User: What surface does this minibinder cover on its target, a DUF5753 domain-containing protein from Actinomycetes?

Target: MQGETVAIPYRINNEEPETGGSERPLTETQQVILHCLYSRHSDGRVRQRHLEKITASSEPWVVPFVVQLAGEYVLEILDAIGLGVPGLAVPGSADRRLYGEFIERNPDFFARTERRVVSYWSCHYRWKYEVFGTYPGSALMEAFRAAASEHAGVQWPRHTPPPSAT

Starting binder: MKYTDDDIILSKEDAAEILGVNENHPRYEELALGAKRLFQLLANYSKSPKILKLFAEFYEIVEGEASDEEIDKVLDEIEEEYEKLLQ

Predicted starting complex, target first:
Amino acid sequence: MQGETVAIPYRINNEEPETGGSERPLTETQQVILHCLYSRHSDGRVRQRHLEKITASSEPWVVPFVVQLAGEYVLEILDAIGLGVPGLAVPGSADRRLYGEFIERNPDFFARTERRVVSYWSCHYRWKYEVFGTYPGSALMEAFRAAASEHAGVQWPRHTPPPSAT
Amino acid sequence: MKYTDDDIILSKEDAAEILGVNENHPRYEELALGAKRLFQLLANYSKSPKILKLFAEFYEIVEGEASDEEIDKVLDEIEEEYEKLLQ
């Protein structure tokens, strides 16, 4: 069954699409599609700009693009997720249901994101955030995990250090 | 073709749904394959204005009153560009 799937690469080195006066207008959905793709650009400033355009989406298919970016080295990207998905911190919210369902259905995807968060903290940010709980990525993982726990009705497994870890 | 563990993998059916292809469309299988190919073109080779034009045109053929000839034209062009990507 060759050709039954499409792989969207972790990093895209392509130039962003140019908007031209003669181009047909793209729909809102098509714009979100392009933003999701280019949120994977090799340039972190490009990633952040496109991420900011998708964090408000309620479409389930957008969620993996946002969740994976929580594993970013670039702190501004982590901040953009927190600001762009404010309901993630609110029990019972639509954001909690949306992200919680994704994580429950995709535990290995989330676990990989958790491991990337720990790796960047340990290798690059421990000097600034000596306690893991003070690292912005820690707060995001707690919020996502809480969403998964709420959706599943059980405490979701932890693949990050405890907040008190040094 | 090789993929990393961090790639996001969409089925043909996922691509079709995202691009707005109705699962009851009489030409669903052709449109779903076109949707998958278009996603791959956008992710791997987006600097060509032709690919962005095809992206916009694909939406029109799935949403509108496109004739079979209009659908054939867009799908054939997507296939042509997709085969260039494979070379």
């Amino acid at each position: 069954m060759q050709g039954e799937t499409v792989a969207i690469p972790y990093r895209i080195n392509n130039e962003e699409p140019e908007t031209g006066g003669s181009e047909r207008p793209l729909t809102e959905t098509q714009q979100v599609i392009l933003h999701c793709l280019y949120s994977r650009h090799s340039d972190g400033r490009v990633r952040q700009r496109h991420l900011e355009k998708i964090t408000a989406s309620s479409e389930p298919w957008v969620v993996p693009f946002v969740v994976q970016l929580a594993g970013e080295y670039v702190l501004e990207i982590l901040d953009a997720i927190g600001l762009g998905v404010p309901g993630l911190a609110v029990p019972g919210s639509a954001d909690r249901r949306l992200y919680g369902e994704f994580i429950e259905r995709n535990p290995d995807f989330f676990a990989r994101t958790e491991r990337r968060v720990v790796s960047y903290w340990s290798c690059h940010y421990r000097w600034k955030y000596e306690v893991f709980g003070t690292y912005p990525g820690s707060a995001l993982m707690e919020a996502f995990r809480a969403a998964a726990s709420e959706h599943a009705g059980v405490q979701w497994p932890r693949h990050t250090p405890p907040p008190s870890a040094t | 073709m090789k993929y990393t563990d961090d790639d996001i993998i969409l089925s043909k059916e996922d691509a079709a749904e995202i691009l707005g292809v109705n699962e009851n469309h009489p030409r669903y299988e052709e449109l779903a394959l076109g949707a998958k190919r278009l996603f791959q073109l956008l992710a791997n080779y987006s600097k060509s204005p032709k690919i962005l034009k095809l992206f916009a045109e694909f939406y029109e053929i799935v949403e509108g009153e496109a004739s079979d000839e209009e659908i054939d034209k867009v799908l054939d062009e997507i296939e042509e560009e997709y085969e260039k990507l494979l070379q």

Model: It pairs a strand with target residues V6 to I8 and lays helices across the patch around target Q30, I33 and L34. Target arginines R24, R112 and R116 flank this surface. All structures and effects here come from comparing computed models, not from measurement.

User: Is the binder improved by L52W, in its third helix?

Model: It appears not; predicted binding worsens greatly. The leucine rests against target P17, whereas the tryptophan variant has no reliable placement. The large ring probably does not fit there.

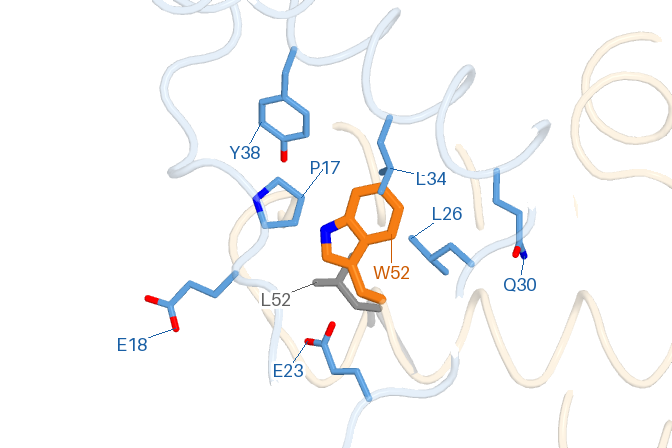
L52W laid onto the earlier pose near target P17, L34 and Y38, with the old side chain gray, the new one orange and target residues blue. Here and below, any dashes link polar atoms that lie close in one sampled model; the description keeps to bonds found in a majority of the models.

User: Does K12E, in the first helix, loosen the hold?

Model: No, the predicted hold is about the same. The lysine's backbone hydrogen-bonds to that of target E4, while glutamate only grazes that residue, suggesting the bond is dispensable.

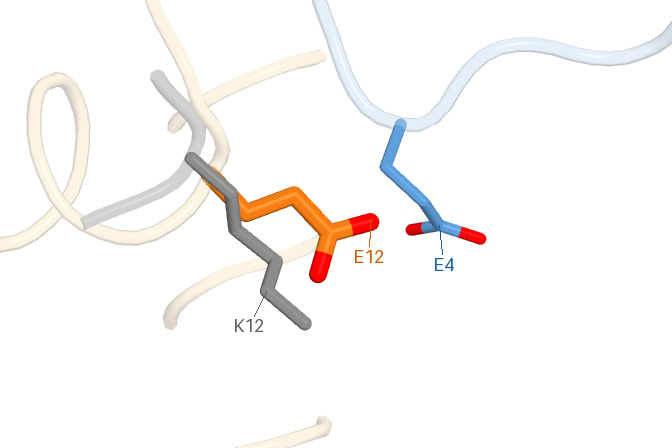
K12E beside target E4.

User: Would ordering A43V, in the second helix, give me a better binder?

Model: Yes, a better one by prediction, and it becomes the incumbent. Valine keeps alanine's backbone hydrogen bond to target N14 and adds contact with target P9, plausibly filling a small nonpolar gap. Target R112 also trades a hydrogen bond with binder D5 for a salt bridge with binder D6.

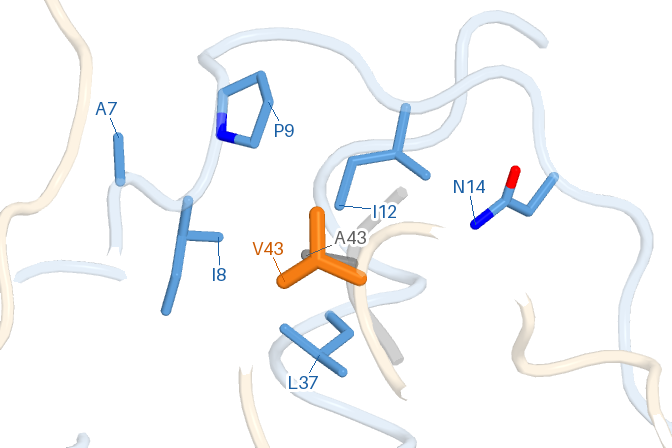
A43V among target I8, P9, N14 and L37.

User: Classify the neighboring N44H as affinity-enhancing, affinity-reducing or neutral.

Model: Neutral, as modelled. Both residues hydrogen-bond to target N14 through the backbone, which may be why the side chain matters little.

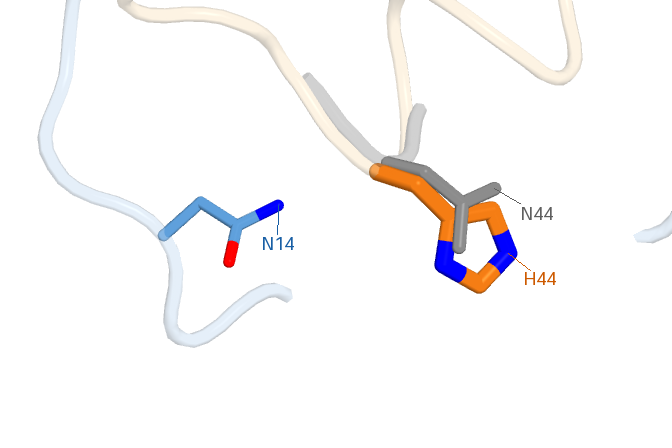
N44H beside target N14.

User: Do K12R and the third-helix substitution F55M together leave affinity intact?

Model: Yes, predicted affinity is intact. Arginine keeps the salt bridge that lysine makes to target E4 in the incumbent, but drops the backbone bond. Methionine retains phenylalanine's contacts with target Q30 and L34 and exchanges I33 for L26, so a flexible hydrophobe seems adequate in this pairing.

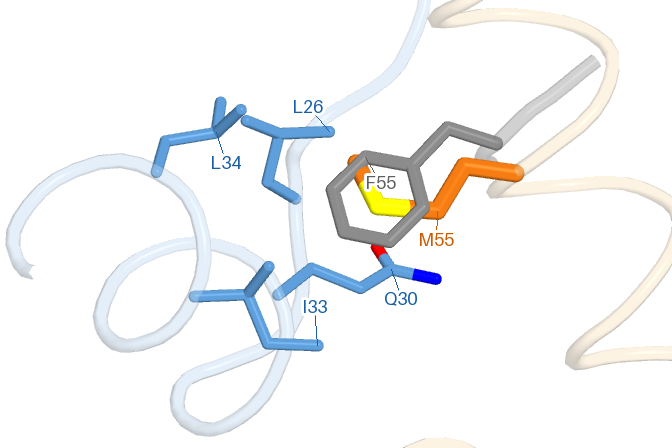
F55M among target L26, Q30, I33 and L34.

User: Which direction does affinity move with the loop substitution D6E?

Model: Nowhere; the prediction stays put. Glutamate keeps contact with target Y10 and backbone bonds to R40 and Q68, but loses aspartate's salt bridges to R112 and R116. Those bridges may contribute little, or a new bond from binder T4 to target R112 may compensate.

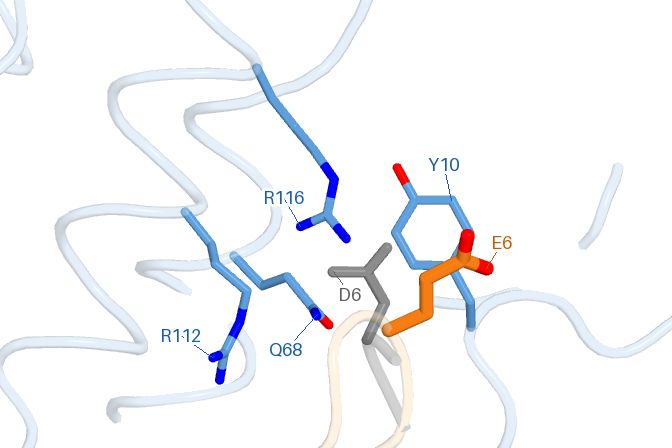
D6E near target Y10, Q68, R112 and R116.

User: Is the binder improved by D7H, in the pairing strand?

Model: It appears not; predicted binding hardly changes. Aspartate touches target P9 and hydrogen-bonds to the Y10 backbone. Histidine gives up that bond and lies along target A7, I8 and P9, perhaps an even trade.

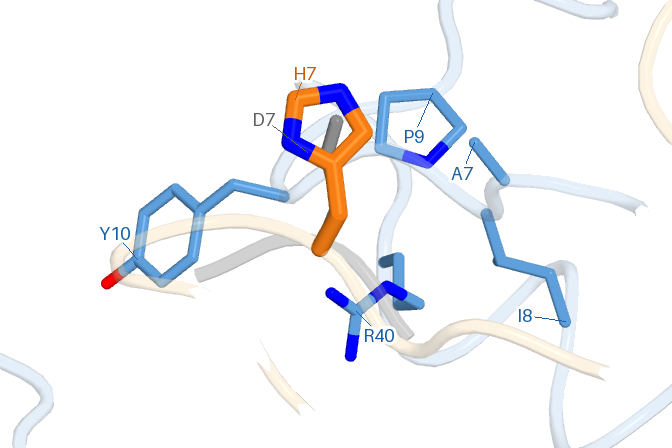
D7H near target A7, I8, P9 and Y10.

User: Does A56I, in the third helix, weaken the grip?

Model: No, the modelled grip becomes firmer, making this the incumbent. Alanine touches target R24, while isoleucine also reaches L26 and likely buries more nonpolar surface. Contacts shift elsewhere too, with binder S46 leaving target Y38.

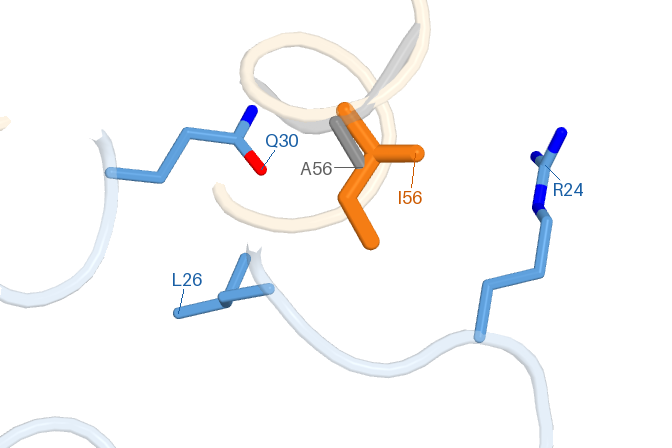
A56I near target R24, L26 and Q30.

User: Would ordering T4E in the first strand with K47G in a loop give me a better binder?

Model: Yes, it is predicted to be better, and both substitutions carry forward. Neither residue at binder position 4 contacts the target steadily. Glycine loses lysine's salt bridges to target E15 and E18 but makes a backbone hydrogen bond to Y38, while binder I8 and F39 gain contact with target I8. The binder may seat better, though this step cannot credit either substitution alone.

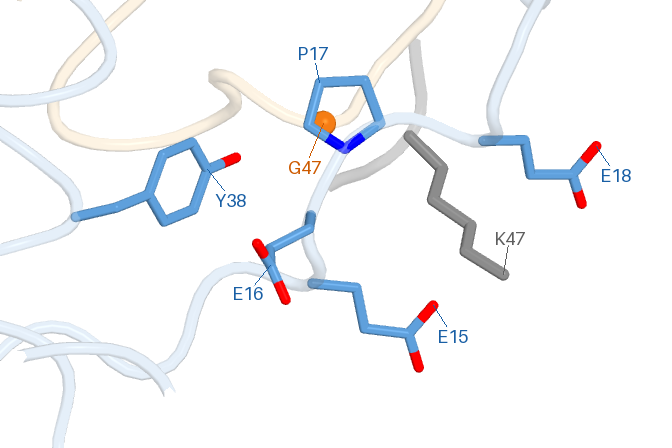
K47G near target E15, E18 and Y38.

User: How would you classify the strand substitutions Y3H and L10E together?

Model: Strongly affinity-reducing, by prediction. The tyrosine nestles against target P64, F102, N106 and F109, and the leucine touches target I8 while pairing backbones with V6. The variant finds no dependable binding position. Both changes put more polar groups against largely hydrophobic surface, so either could be responsible.

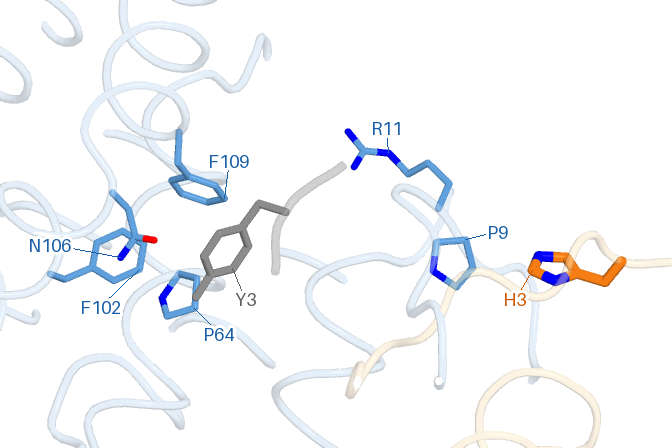
Y3H laid onto the earlier pose near target P64, F102, N106 and F109.

User: Does G47Y leave affinity intact?

Model: Yes, computed affinity is intact. Glycine's backbone bond to target Y38 gives way to tyrosine's contact with N14, so neither that bond nor glycine itself seems essential.

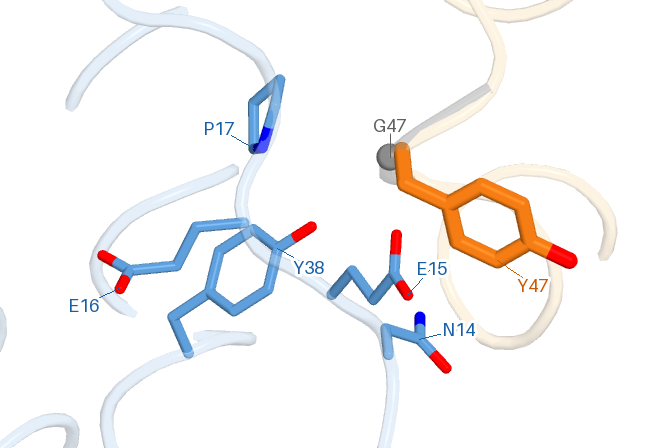
G47Y near target N14 and Y38.

User: Which way does affinity move with I18L and L19A, in the first helix?

Model: It is expected to stay put. At position 18, leucine keeps isoleucine's contact with target W61 but loses I33. Binder L19 only brushes target I33, so alanine probably has little to lose there.

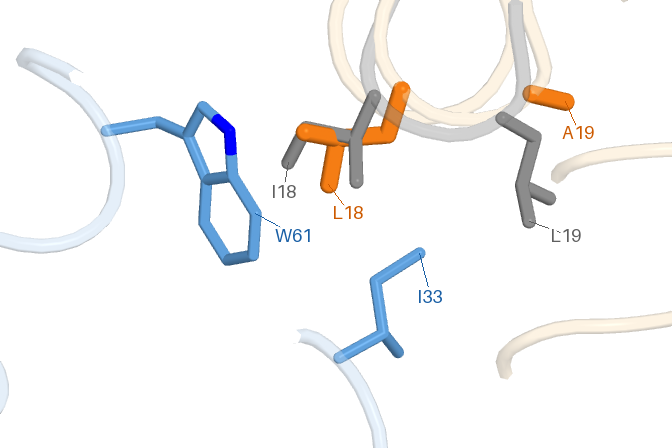
I18L and L19A near target I33 and W61.

User: Is the binder improved by N44Q?

Model: It appears not; the prediction is level. In the incumbent, asparagine only skims target N14, and glutamine does likewise, again suggesting an undemanding position.

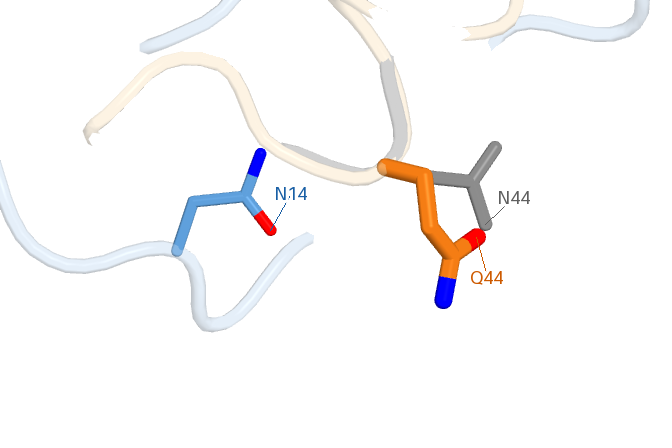
N44Q beside target N14.

User: Do D7E and the third-helix substitution Y59H reduce the hold?

Model: No, the predicted hold is unaffected. Glutamate loses aspartate's bond to the target Y10 backbone and makes only glancing contacts. Histidine lies against target T27 and Q30 as tyrosine does, so a smaller ring seems to serve.

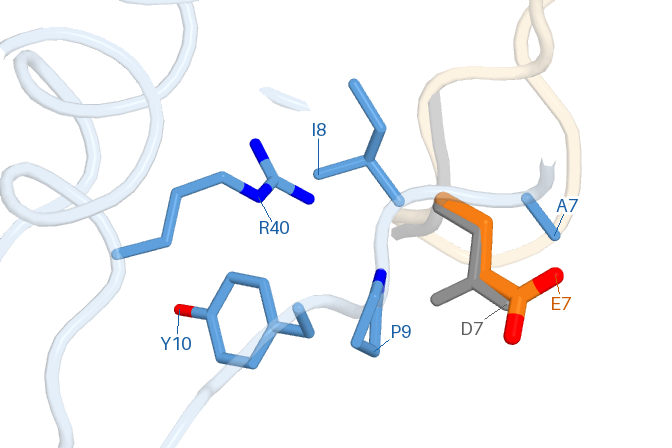
D7E near target A7, I8, P9, Y10 and R40.

User: Would ordering I56R give me a better binder than the incumbent?

Model: No, an equivalent one in the models. Arginine keeps isoleucine's contact with target L26 and hydrogen-bonds to the R24 backbone. Both reach L26 where alanine does not, suggesting that reach matters more than a purely nonpolar side chain.

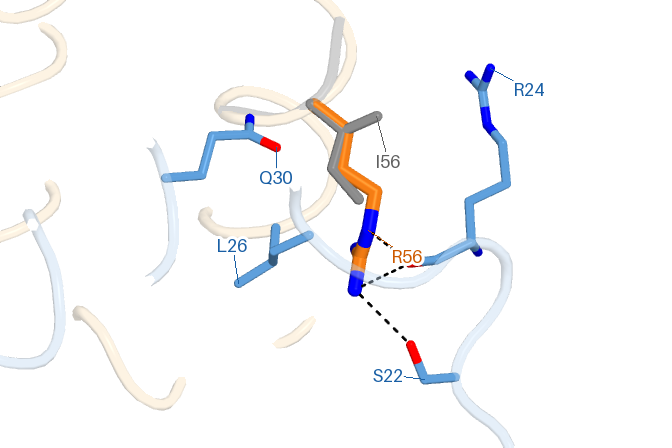
I56R near target R24 and L26.

User: Classify V43Y combined with F55Y.

Model: Sharply affinity-reducing in the prediction, and the binder sits differently. Position 43 leaves target P9 and N14 and only grazes I33. Position 55 abandons target Q30, I33 and L34 to touch F65 and hydrogen-bond with Q68. Crowding at 43 or a buried hydroxyl at 55 could explain it, but the two are not separated.

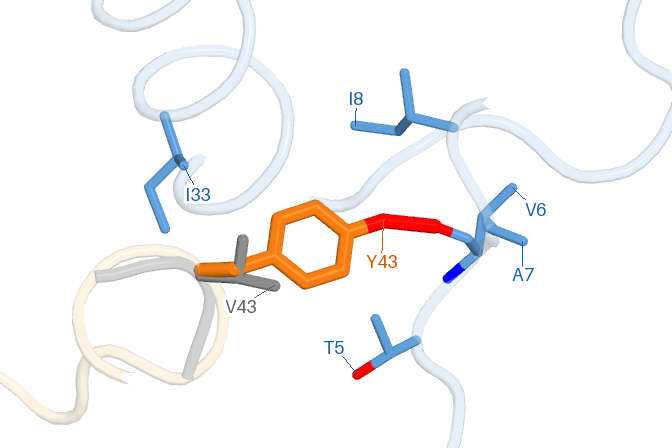
V43Y near target V6, I8 and I33, with the old binder laid onto the new pose.

User: Which design is best overall?

Model: The incumbent carrying T4E, A43V, K47G and A56I, which is predicted to bind far better than the start and has a confidently modelled interface.

Final binder: MKYEDDDIILSKEDAAEILGVNENHPRYEELALGAKRLFQLLVNYSGSPKILKLFIEFYEIVEGEASDEEIDKVLDEIEEEYEKLLQ

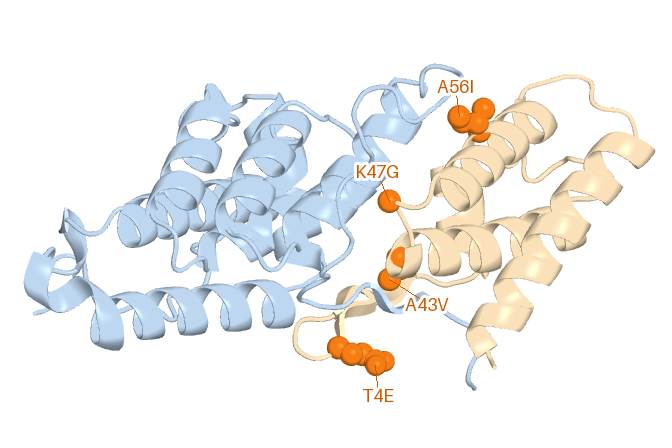
The final complex, with the target pale blue, the binder pale orange and side chains that differ from the start as orange spheres.

User: What does this target want from a binder?

Model: The predictions favor a strand with hydrophobic I8 and L10 paired to target I8 and V6, backed by binder F39 and by binder Y3 against the patch around target F102. They favor a compact hydrophobe at binder position 43 beside target P9, leucine at 52, phenylalanine or possibly methionine at 55, and a side chain at 56 that reaches target L26. Binder positions 6, 7, 12, 44 and 47 tolerate the alternatives tried, and the salt bridges lost along the way appear expendable. The models argue against tryptophan at 52, histidine at 3 combined with glutamate at 10, and tyrosines at both 43 and 55.